# Recognition of an actinomycete ATP-binding domain by a minibinder

The surface covered by the binder comprised the exposed edge of a β-strand, the face of a neighboring helix and the loops around them. It belonged to an ATP-binding domain-containing protein from Actinomycetes. All structures and binding effects described here were computed, and none was tested by experiment.

Target sequence: GVPVAAQAGLLHELVASELAEVATDAGEGRLAVIASGARHAAVRAALPDAEAGATPEALDSPVVVLTAEEAKGLEFDSVIVVDPAGIVAESPRGGQDLYVAITRATRRLTVVHDDDLPDLLASLR

Starting binder, 65 residues: QPPVIQASLEERVLSTIDAVVKHGLDKEELGREMSDRGVRVAKRLAKTNPDALDFYRTIIRVKNQ

Predicted starting complex, target first:
Amino acid sequence: GVPVAAQAGLLHELVASELAEVATDAGEGRLAVIASGARHAAVRAALPDAEAGATPEALDSPVVVLTAEEAKGLEFDSVIVVDPAGIVAESPRGGQDLYVAITRATRRLTVVHDDDLPDLLASLR
Amino acid sequence: QPPVIQASLEERVLSTIDAVVKHGLDKEELGREMSDRGVRVAKRLAKTNPDALDFYRTIIRVKNQ
Repeated sequence: GVPVAAQAGLLHELVASELAEVATDAGEGRLAVIASGARHAAVRAALPDAEAGATPEALDSPVVVLTAEEAKGLEFDSVIVVDPAGIVAESPRGGQDLYVAITRATRRLTVVHDDDLPDLLASLR
Repeated sequence: QPPVIQASLEERVLSTIDAVVKHGLDKEELGREMSDRGVRVAKRLAKTNPDALDFYRTIIRVKNQ
């Protein structure tokens, strides 16, 4: 597998790149990082300036870290999904939860995975 | 070097339709959650793709409820 430090650097760069892509004249676009429960702490450590959770304060931020459950019913310009295999494995409805997370992005989706891509996502690769 | 996938809106809508058909996902929930931009893509795809047509009809039904 890929070392955690290398994944953290990649995530930091992807967040910066996606914020630049969704920027508007009126202000910044909104980016959600949606991670499995298993990867939540590592994502938080990689993105110390990002808010977390579905509170009004966090959702006003340009970058928010959420679980798949917290993301339901929300909408973002861009979404980065981290560890889709974990999202699938952690819930009886994990595959459904993964696709709900994918649909949160109105413009762009990025998926970050290690060696284990769920068959559910085969059509994207 | 972890793999990274990036997907356009059209690719994601097609992937969603494929997941409904091949993996039996709940198309009513996915239709309800679809953005307005995603709905427009599904409508366009419905002209030539029968699975997209079924999904688009589902979207219209659930969003009118």

In the starting model, the binder's strand paired with target L109, V111 and H113. Its first two helices and their connecting loop lay against the target helix bearing Q96, Y99 and V100. Each candidate carried one or more replacements in the binder and was compared with the working design, the best sequence up to that point.

## 1. L25I/E29Q

L25I/E29Q was flagged as a probably looser binder than the working design. L25, in the loop after the first helix, had rested against target G95, Q96, Y99 and L120; isoleucine, which branches nearer the backbone, lost Y99. In the second helix, glutamine kept E29's hydrogen bond to target Q96 but, lacking charge, gave up the salt bridge to R93. Either loss could have mattered.

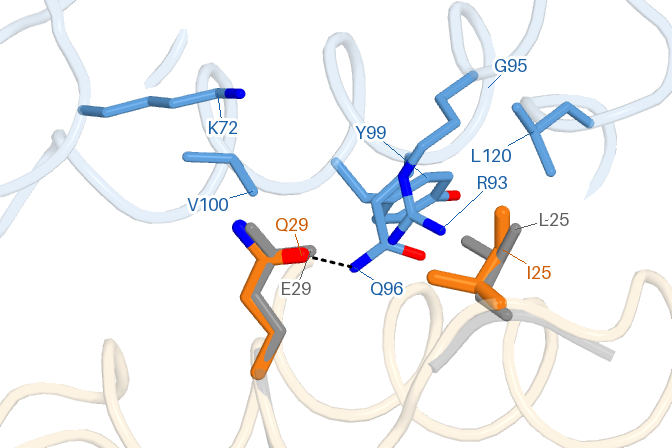
L25I/E29Q near target R93, Q96, Y99 and L120, with old side chains in gray, new ones in orange and target residues in blue. These views use one predicted model apiece and draw its polar contacts as dashes; the text goes by what most predictions agree on, which may be fewer bonds.

## 2. P3I/E29A

When P3I/E29A was introduced, predicted binding weakened. Near the N-terminus, isoleucine preserved proline's contacts with target H113 and added D115. Alanine was too short for E29's interactions with target R93, Q96 and V100, and only grazed Q96. Binder D26 took up a salt bridge with R93, but other contacts lapsed. The truncation seemed the likelier cause, though it was not isolated.

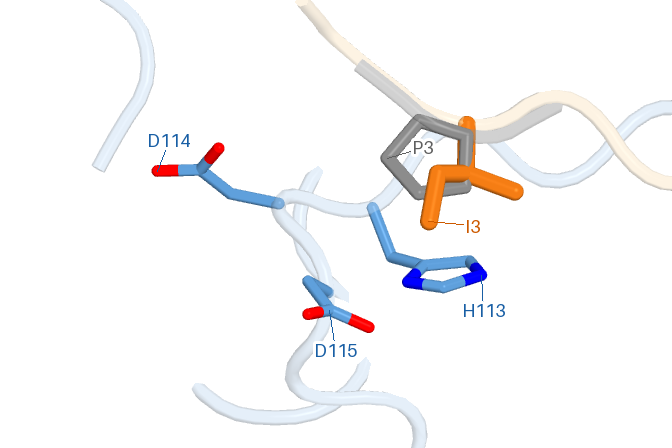
P3I beside target H113, D114 and D115.

## 3. L30F/S35F

Making L30F/S35F sent predicted binding sharply down. L30, in the second helix, had lain against target Y99 and V100, while S35, in the following loop, only skimmed E75 and T106. The candidate could not be placed reliably on the target. Either aromatic ring may have been too bulky, but no dependable contacts were available to show this.

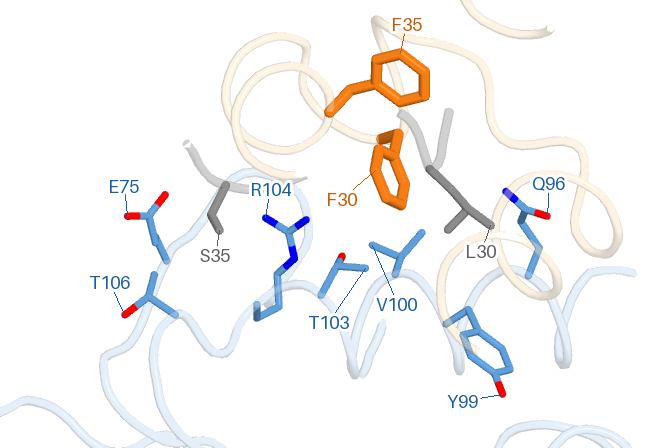
L30F/S35F laid onto the earlier design's pose, near target E75, Y99, V100 and T106.

## 4. Q1I/E29K

Q1I/E29K was flagged by the modeling as probably much looser. The terminal Q1 had no persistent partner, and isoleucine only brushed target H113 and R125. Lysine reversed the charge at position 29, losing the links to target R93 and the hydrogen bond to Q96 while bringing a positive group near K72. Repulsion in this basic patch was a plausible explanation.

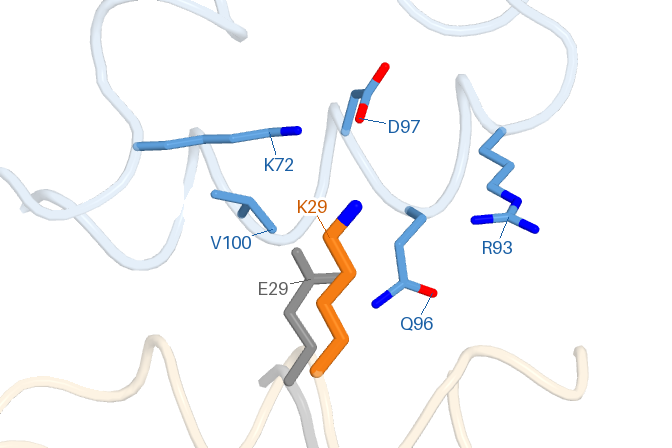
E29K among target K72, R93, Q96 and V100.

## 5. E11Q

With E11Q in the working design, computed binding was essentially unchanged. Both side chains made only glancing contact with target L124 from the first helix, so the charge apparently contributed little. The starting sequence remained the working design.

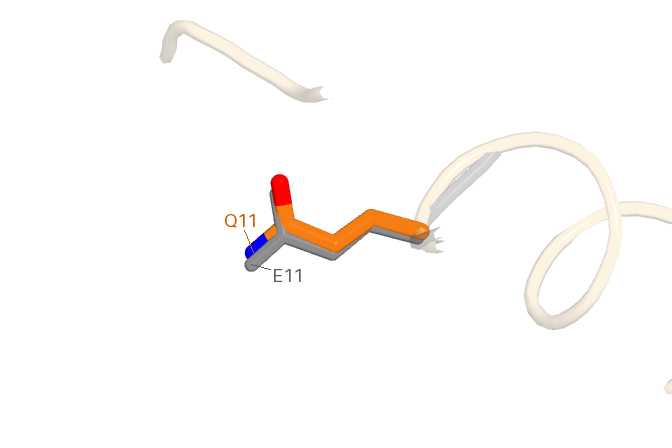
E11Q, with no target residue close enough to be drawn.

## 6. S15L/L25V

Making S15L/L25V lowered expected binding greatly. From the first helix, S15 had hydrogen-bonded to target Y99 and S123. Leucine offered nonpolar contact with Y99, I102 and L124 but could not satisfy those hydroxyl groups. The shorter valine at position 25 kept target Q96 and Y99 and lost G95 and L120. Lost polar pairing and thinner packing may both have contributed.

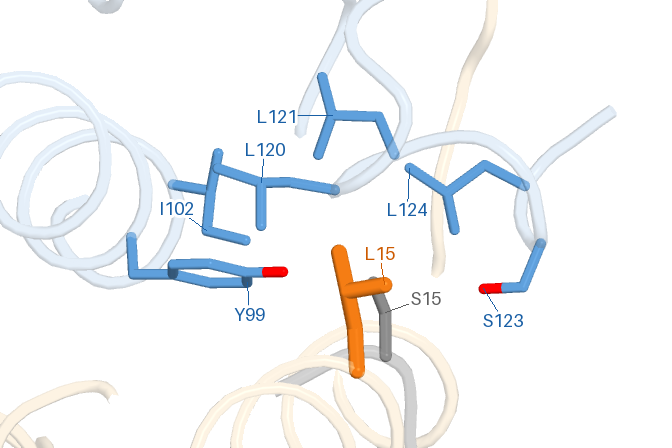
S15L near target Y99, I102, S123 and L124.

## 7. L25V/L30F

L25V/L30F was flagged as likely to bind far more loosely. The two leucines had flanked target Y99, with L25 also reaching L120 and L30 reaching V100. Shrinking one and enlarging the other left no trustworthy model of the complex. Each replacement had already appeared in a poorly rated pair, which suggested, without proving, that side-chain shape mattered here.

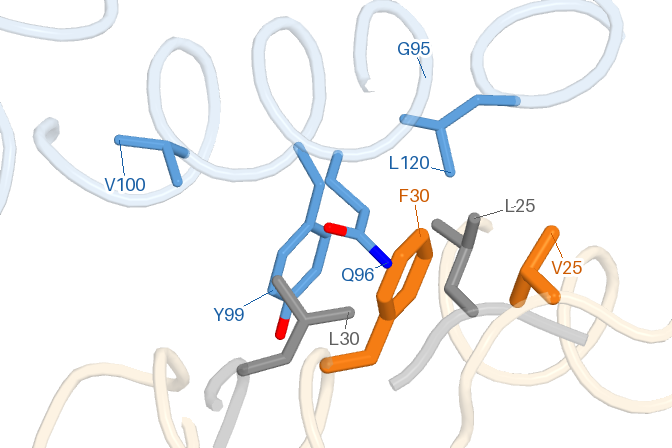
L25V/L30F around target Q96, Y99, V100 and L120.

## 8. D26E/L30V

When D26E/L30V was introduced, modeled binding weakened greatly. The longer glutamate kept loop residue D26's backbone hydrogen bond to target Q96 and formed a salt bridge with R93. Valine, however, lost L30's contact with target V100 and scarcely reached Q96 and Y99. The new ion pair apparently could not make up for the withdrawn nonpolar contact.

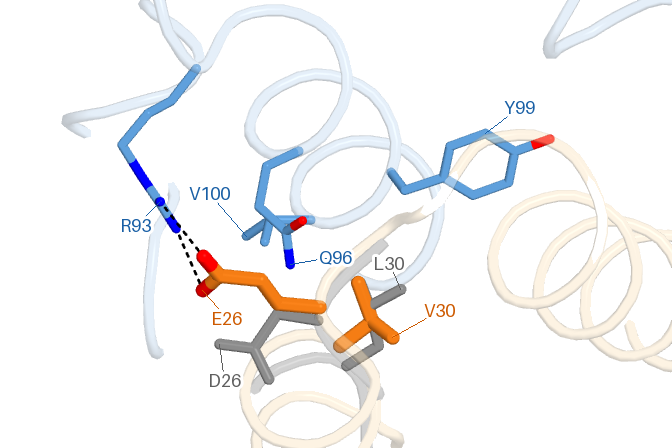
D26E/L30V facing target R93, Q96, Y99 and V100.

## 9. Q1N

Making Q1N left predicted binding where it was. Neither amide held a lasting contact with the target, as might be expected at a free chain end, and the replacement was not kept.

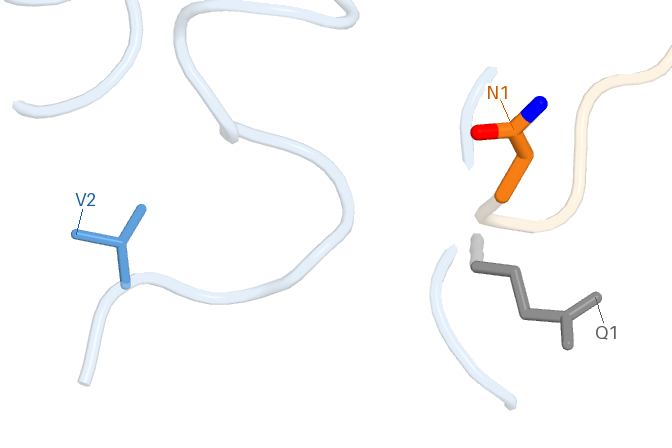
Q1N near target V2.

## 10. R12K

R12K was flagged as probably tighter in the model. From the first helix, arginine had lain against target I102, A105 and L109 and hydrogen-bonded to the backbone of A105 and R107. Lysine kept I102 and the A105 bond, let go of L109 and R107, and reached T103. Binder L9 now made a backbone hydrogen bond with target R107. The smaller head group may have let the two backbones meet. R12K was carried into the working design.

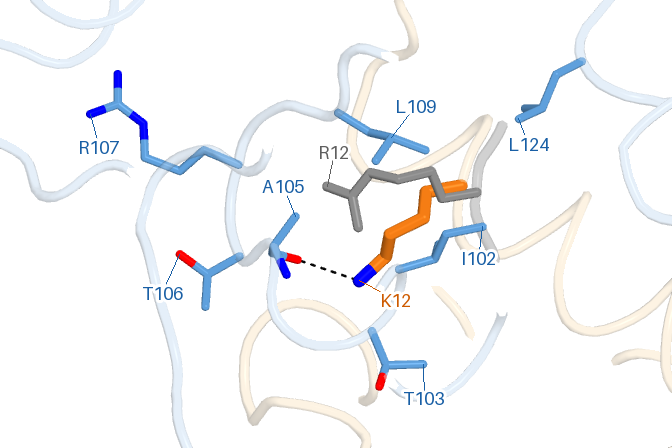
R12K among target I102, T103, A105, R107 and L109.

## 11. Q6R/R37A

When Q6R/R37A was introduced, expected binding hardly changed. On the binder's strand, Q6 had hydrogen-bonded to target E18 and T110; arginine lost these bonds and sat near the like-charged R108. In the third helix, alanine retained only a trace of R37's contact with target T106. The contacts did not explain why these losses cost so little. Neither replacement was kept.

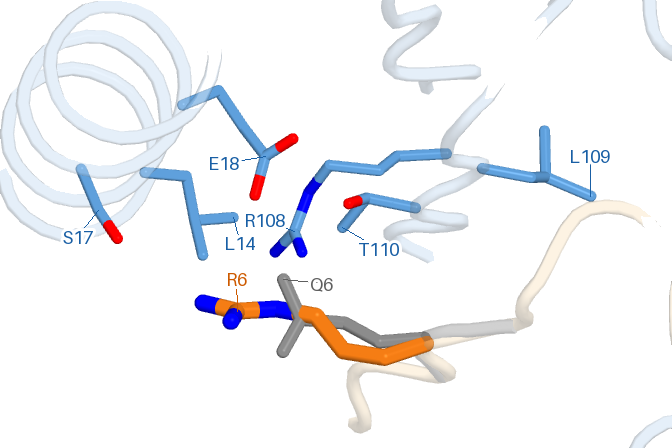
Q6R near target E18, R108 and T110.

## 12. E33Q

Making E33Q held computed binding about level. In the second helix, glutamine exchanged E33's salt bridge with target R104 for a neutral hydrogen bond, preserving both the packing and the backbone bond to that residue. The negative charge thus seemed dispensable, although the working design stayed as it was.

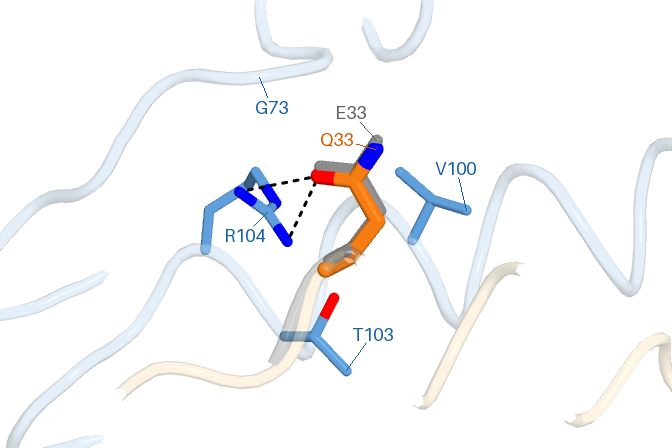
E33Q beside target G73, V100 and R104.

## 13. Q6R

Q6R alone was flagged as probably indistinguishable from the working design in predicted binding. This time arginine kept the hydrogen bond to target T110 and formed a salt bridge with E18, while again lying near R108. Attraction and repulsion may have offset each other. The similar outcome of candidate 11 implied that R37's side chain mattered little in this background. Q6 was retained.

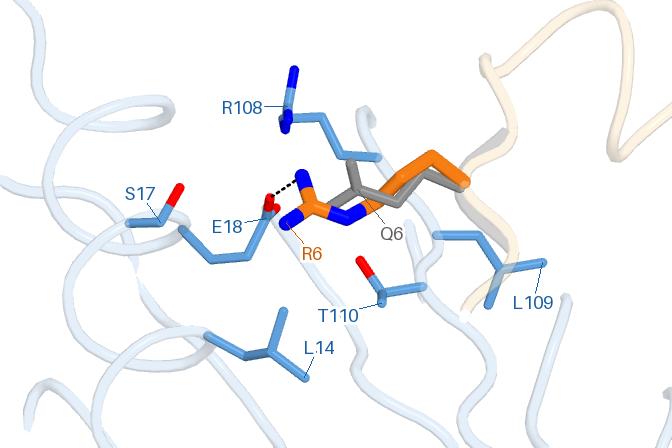
Q6R with target E18, R108 and T110.

## 14. L25F/E29Q

With L25F/E29Q introduced, predicted binding became much weaker. Phenylalanine touched target G95, Q96 and Y99 but lost leucine's contact with L120, and glutamine again forfeited the R93 salt bridge. Binder L9 also lost its backbone bond to target R107. Candidate 1 had shared E29Q and suffered less, hinting that the ring fitted poorly, although the background had since changed.

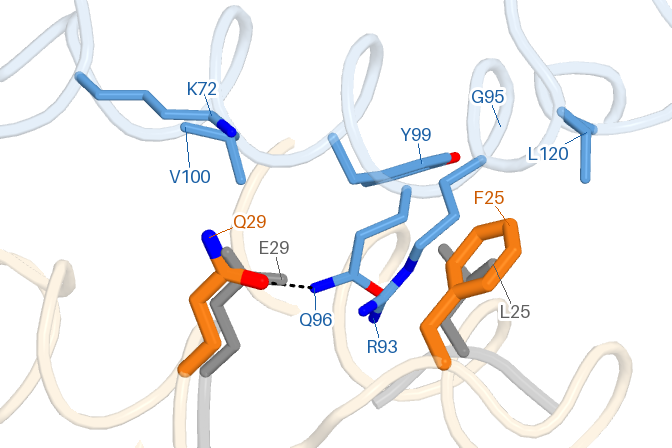
L25F/E29Q near target R93, Q96, Y99 and L120.

## 15. S8E/L30N

Making S8E/L30N drove expected binding far down. S8, at the end of the strand, had only grazed target R107, whereas L30 had covered Y99 and V100. No reliable arrangement of the complex emerged. Placing a polar amide against that nonpolar patch was the more plausible cause, though the glutamate could not be excluded.

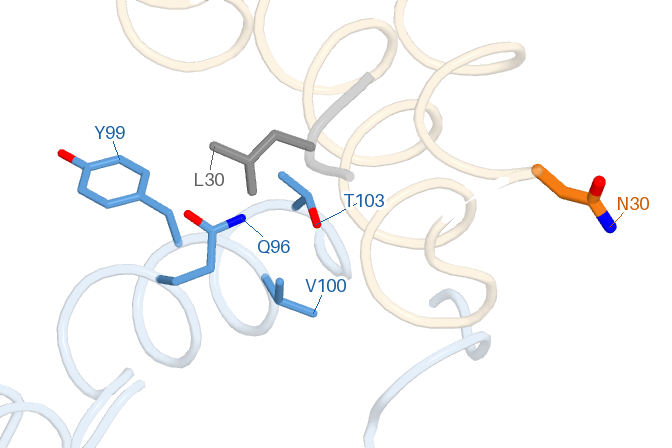
L30N laid onto the earlier design's pose, near target Q96, Y99, V100 and T103.

## 16. T16F

T16F was flagged as probably far looser in the calculation. Threonine, in the first helix, had rested on target Y99, and phenylalanine extended this contact to I102 and T103. Binder K12 also gained contacts, while P3 lost its packing against target H113 and D114. The contacts alone did not account for so large a decline; the ring may have crowded a closely fitted site.

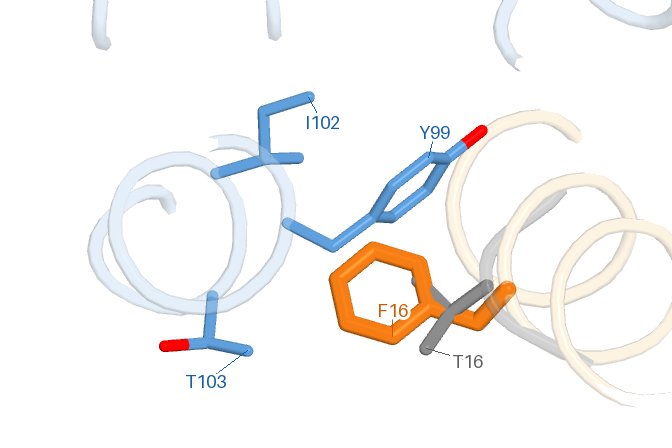
T16F against target Y99, I102 and T103.

## 17. A19Y/R37N

When A19Y/R37N was introduced, computed binding weakened drastically. A19, one helical turn beyond T16, had set its methyl group against target Y99, and R37 had touched T106. The candidate's position on the target was too uncertain to assign contacts. Since shortening R37 had been tolerated in candidate 11, the bulk of tyrosine was the stronger suspect.

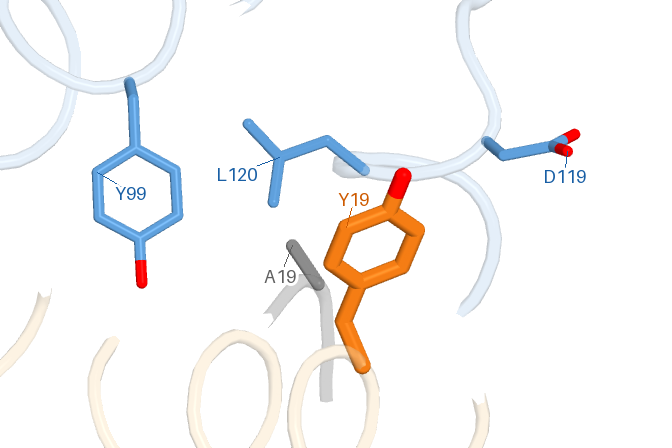
A19Y near target Y99, D119 and L120.

## 18. K12Q/E33R

Making K12Q/E33R raised predicted binding. Glutamine kept lysine's contacts with target I102, T103 and A105, and added packing on L109 and a hydrogen bond to the backbone of I102. A compact amide seemed well suited to this helix end. Arginine at position 33 gave up the salt bridge to target R104 but kept the backbone bond and lay against K72 and V100. Binder T16 and M34 also reached target T103. Both replacements were carried forward, and their separate contributions remained unknown.

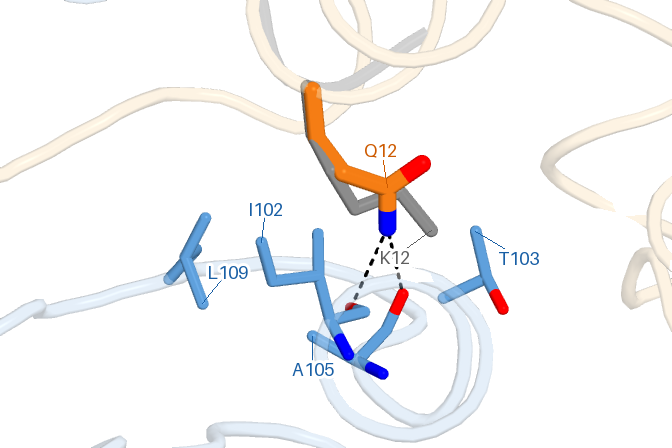
K12Q among target I102, T103, A105 and L109.

## 19. E11D

E11D was flagged as probably no different from the new working design in modeled binding. Aspartate, like glutamate, only skimmed target L124, although binder M34 lost its contact with target T103. As with E11Q, this peripheral position appeared tolerant, and the replacement was not adopted.

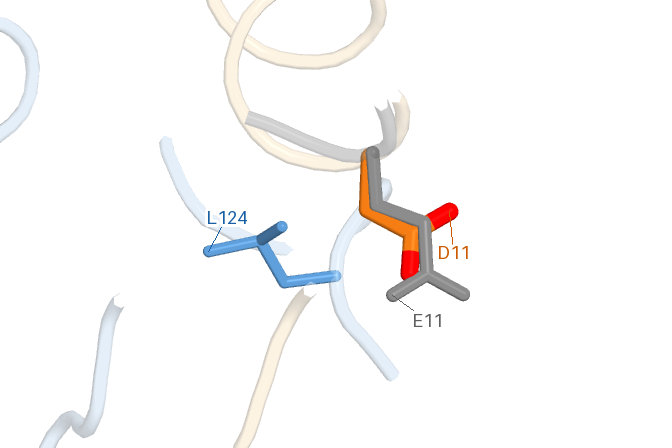
E11D beside target L124.

## The preferred design and the target's requirements

The best design overall was candidate 18, which differed from the start by R12Q/E33R. It was predicted to bind far better than the starting sequence, and its interface was modeled with confidence.

Final binder: QPPVIQASLEEQVLSTIDAVVKHGLDKEELGRRMSDRGVRVAKRLAKTNPDALDFYRTIIRVKNQ

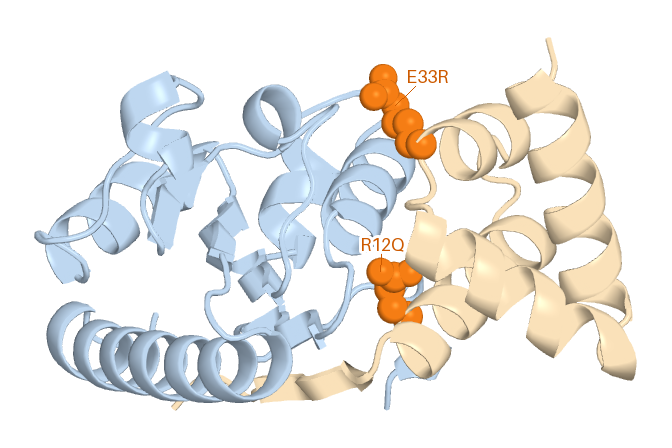
The whole final complex, with the target in pale blue, the binder in pale orange and the R12Q/E33R side chains as orange spheres.

The predictions favored a binder whose residues 3, 5 and 7 paired through their backbones with target H113, V111 and L109, with L9 extending the pairing to R107. At binder position 12, they favored a hydrogen-bond donor smaller than arginine, able to reach the target backbone at A105 while touching T103.

Around target Y99, fit appeared to matter more than added bulk. The favored binder residues were a small hydroxyl-bearing serine at 15, compact side chains at 16 and 19, and leucines at 25 and 30. Glutamate at 29 complemented target R93 and Q96. Apart from position 16, these preferences rested on paired replacements and were therefore less certain. Binder positions 1, 6, 11 and 33 tolerated change, and position 33 needed no negative charge despite its neighbor, target R104.

The predictions argued against aromatic rings at binder positions 16, 19, 25 and 30, against shortening either leucine or putting a polar residue at 30, and against removing or reversing the charge at 29.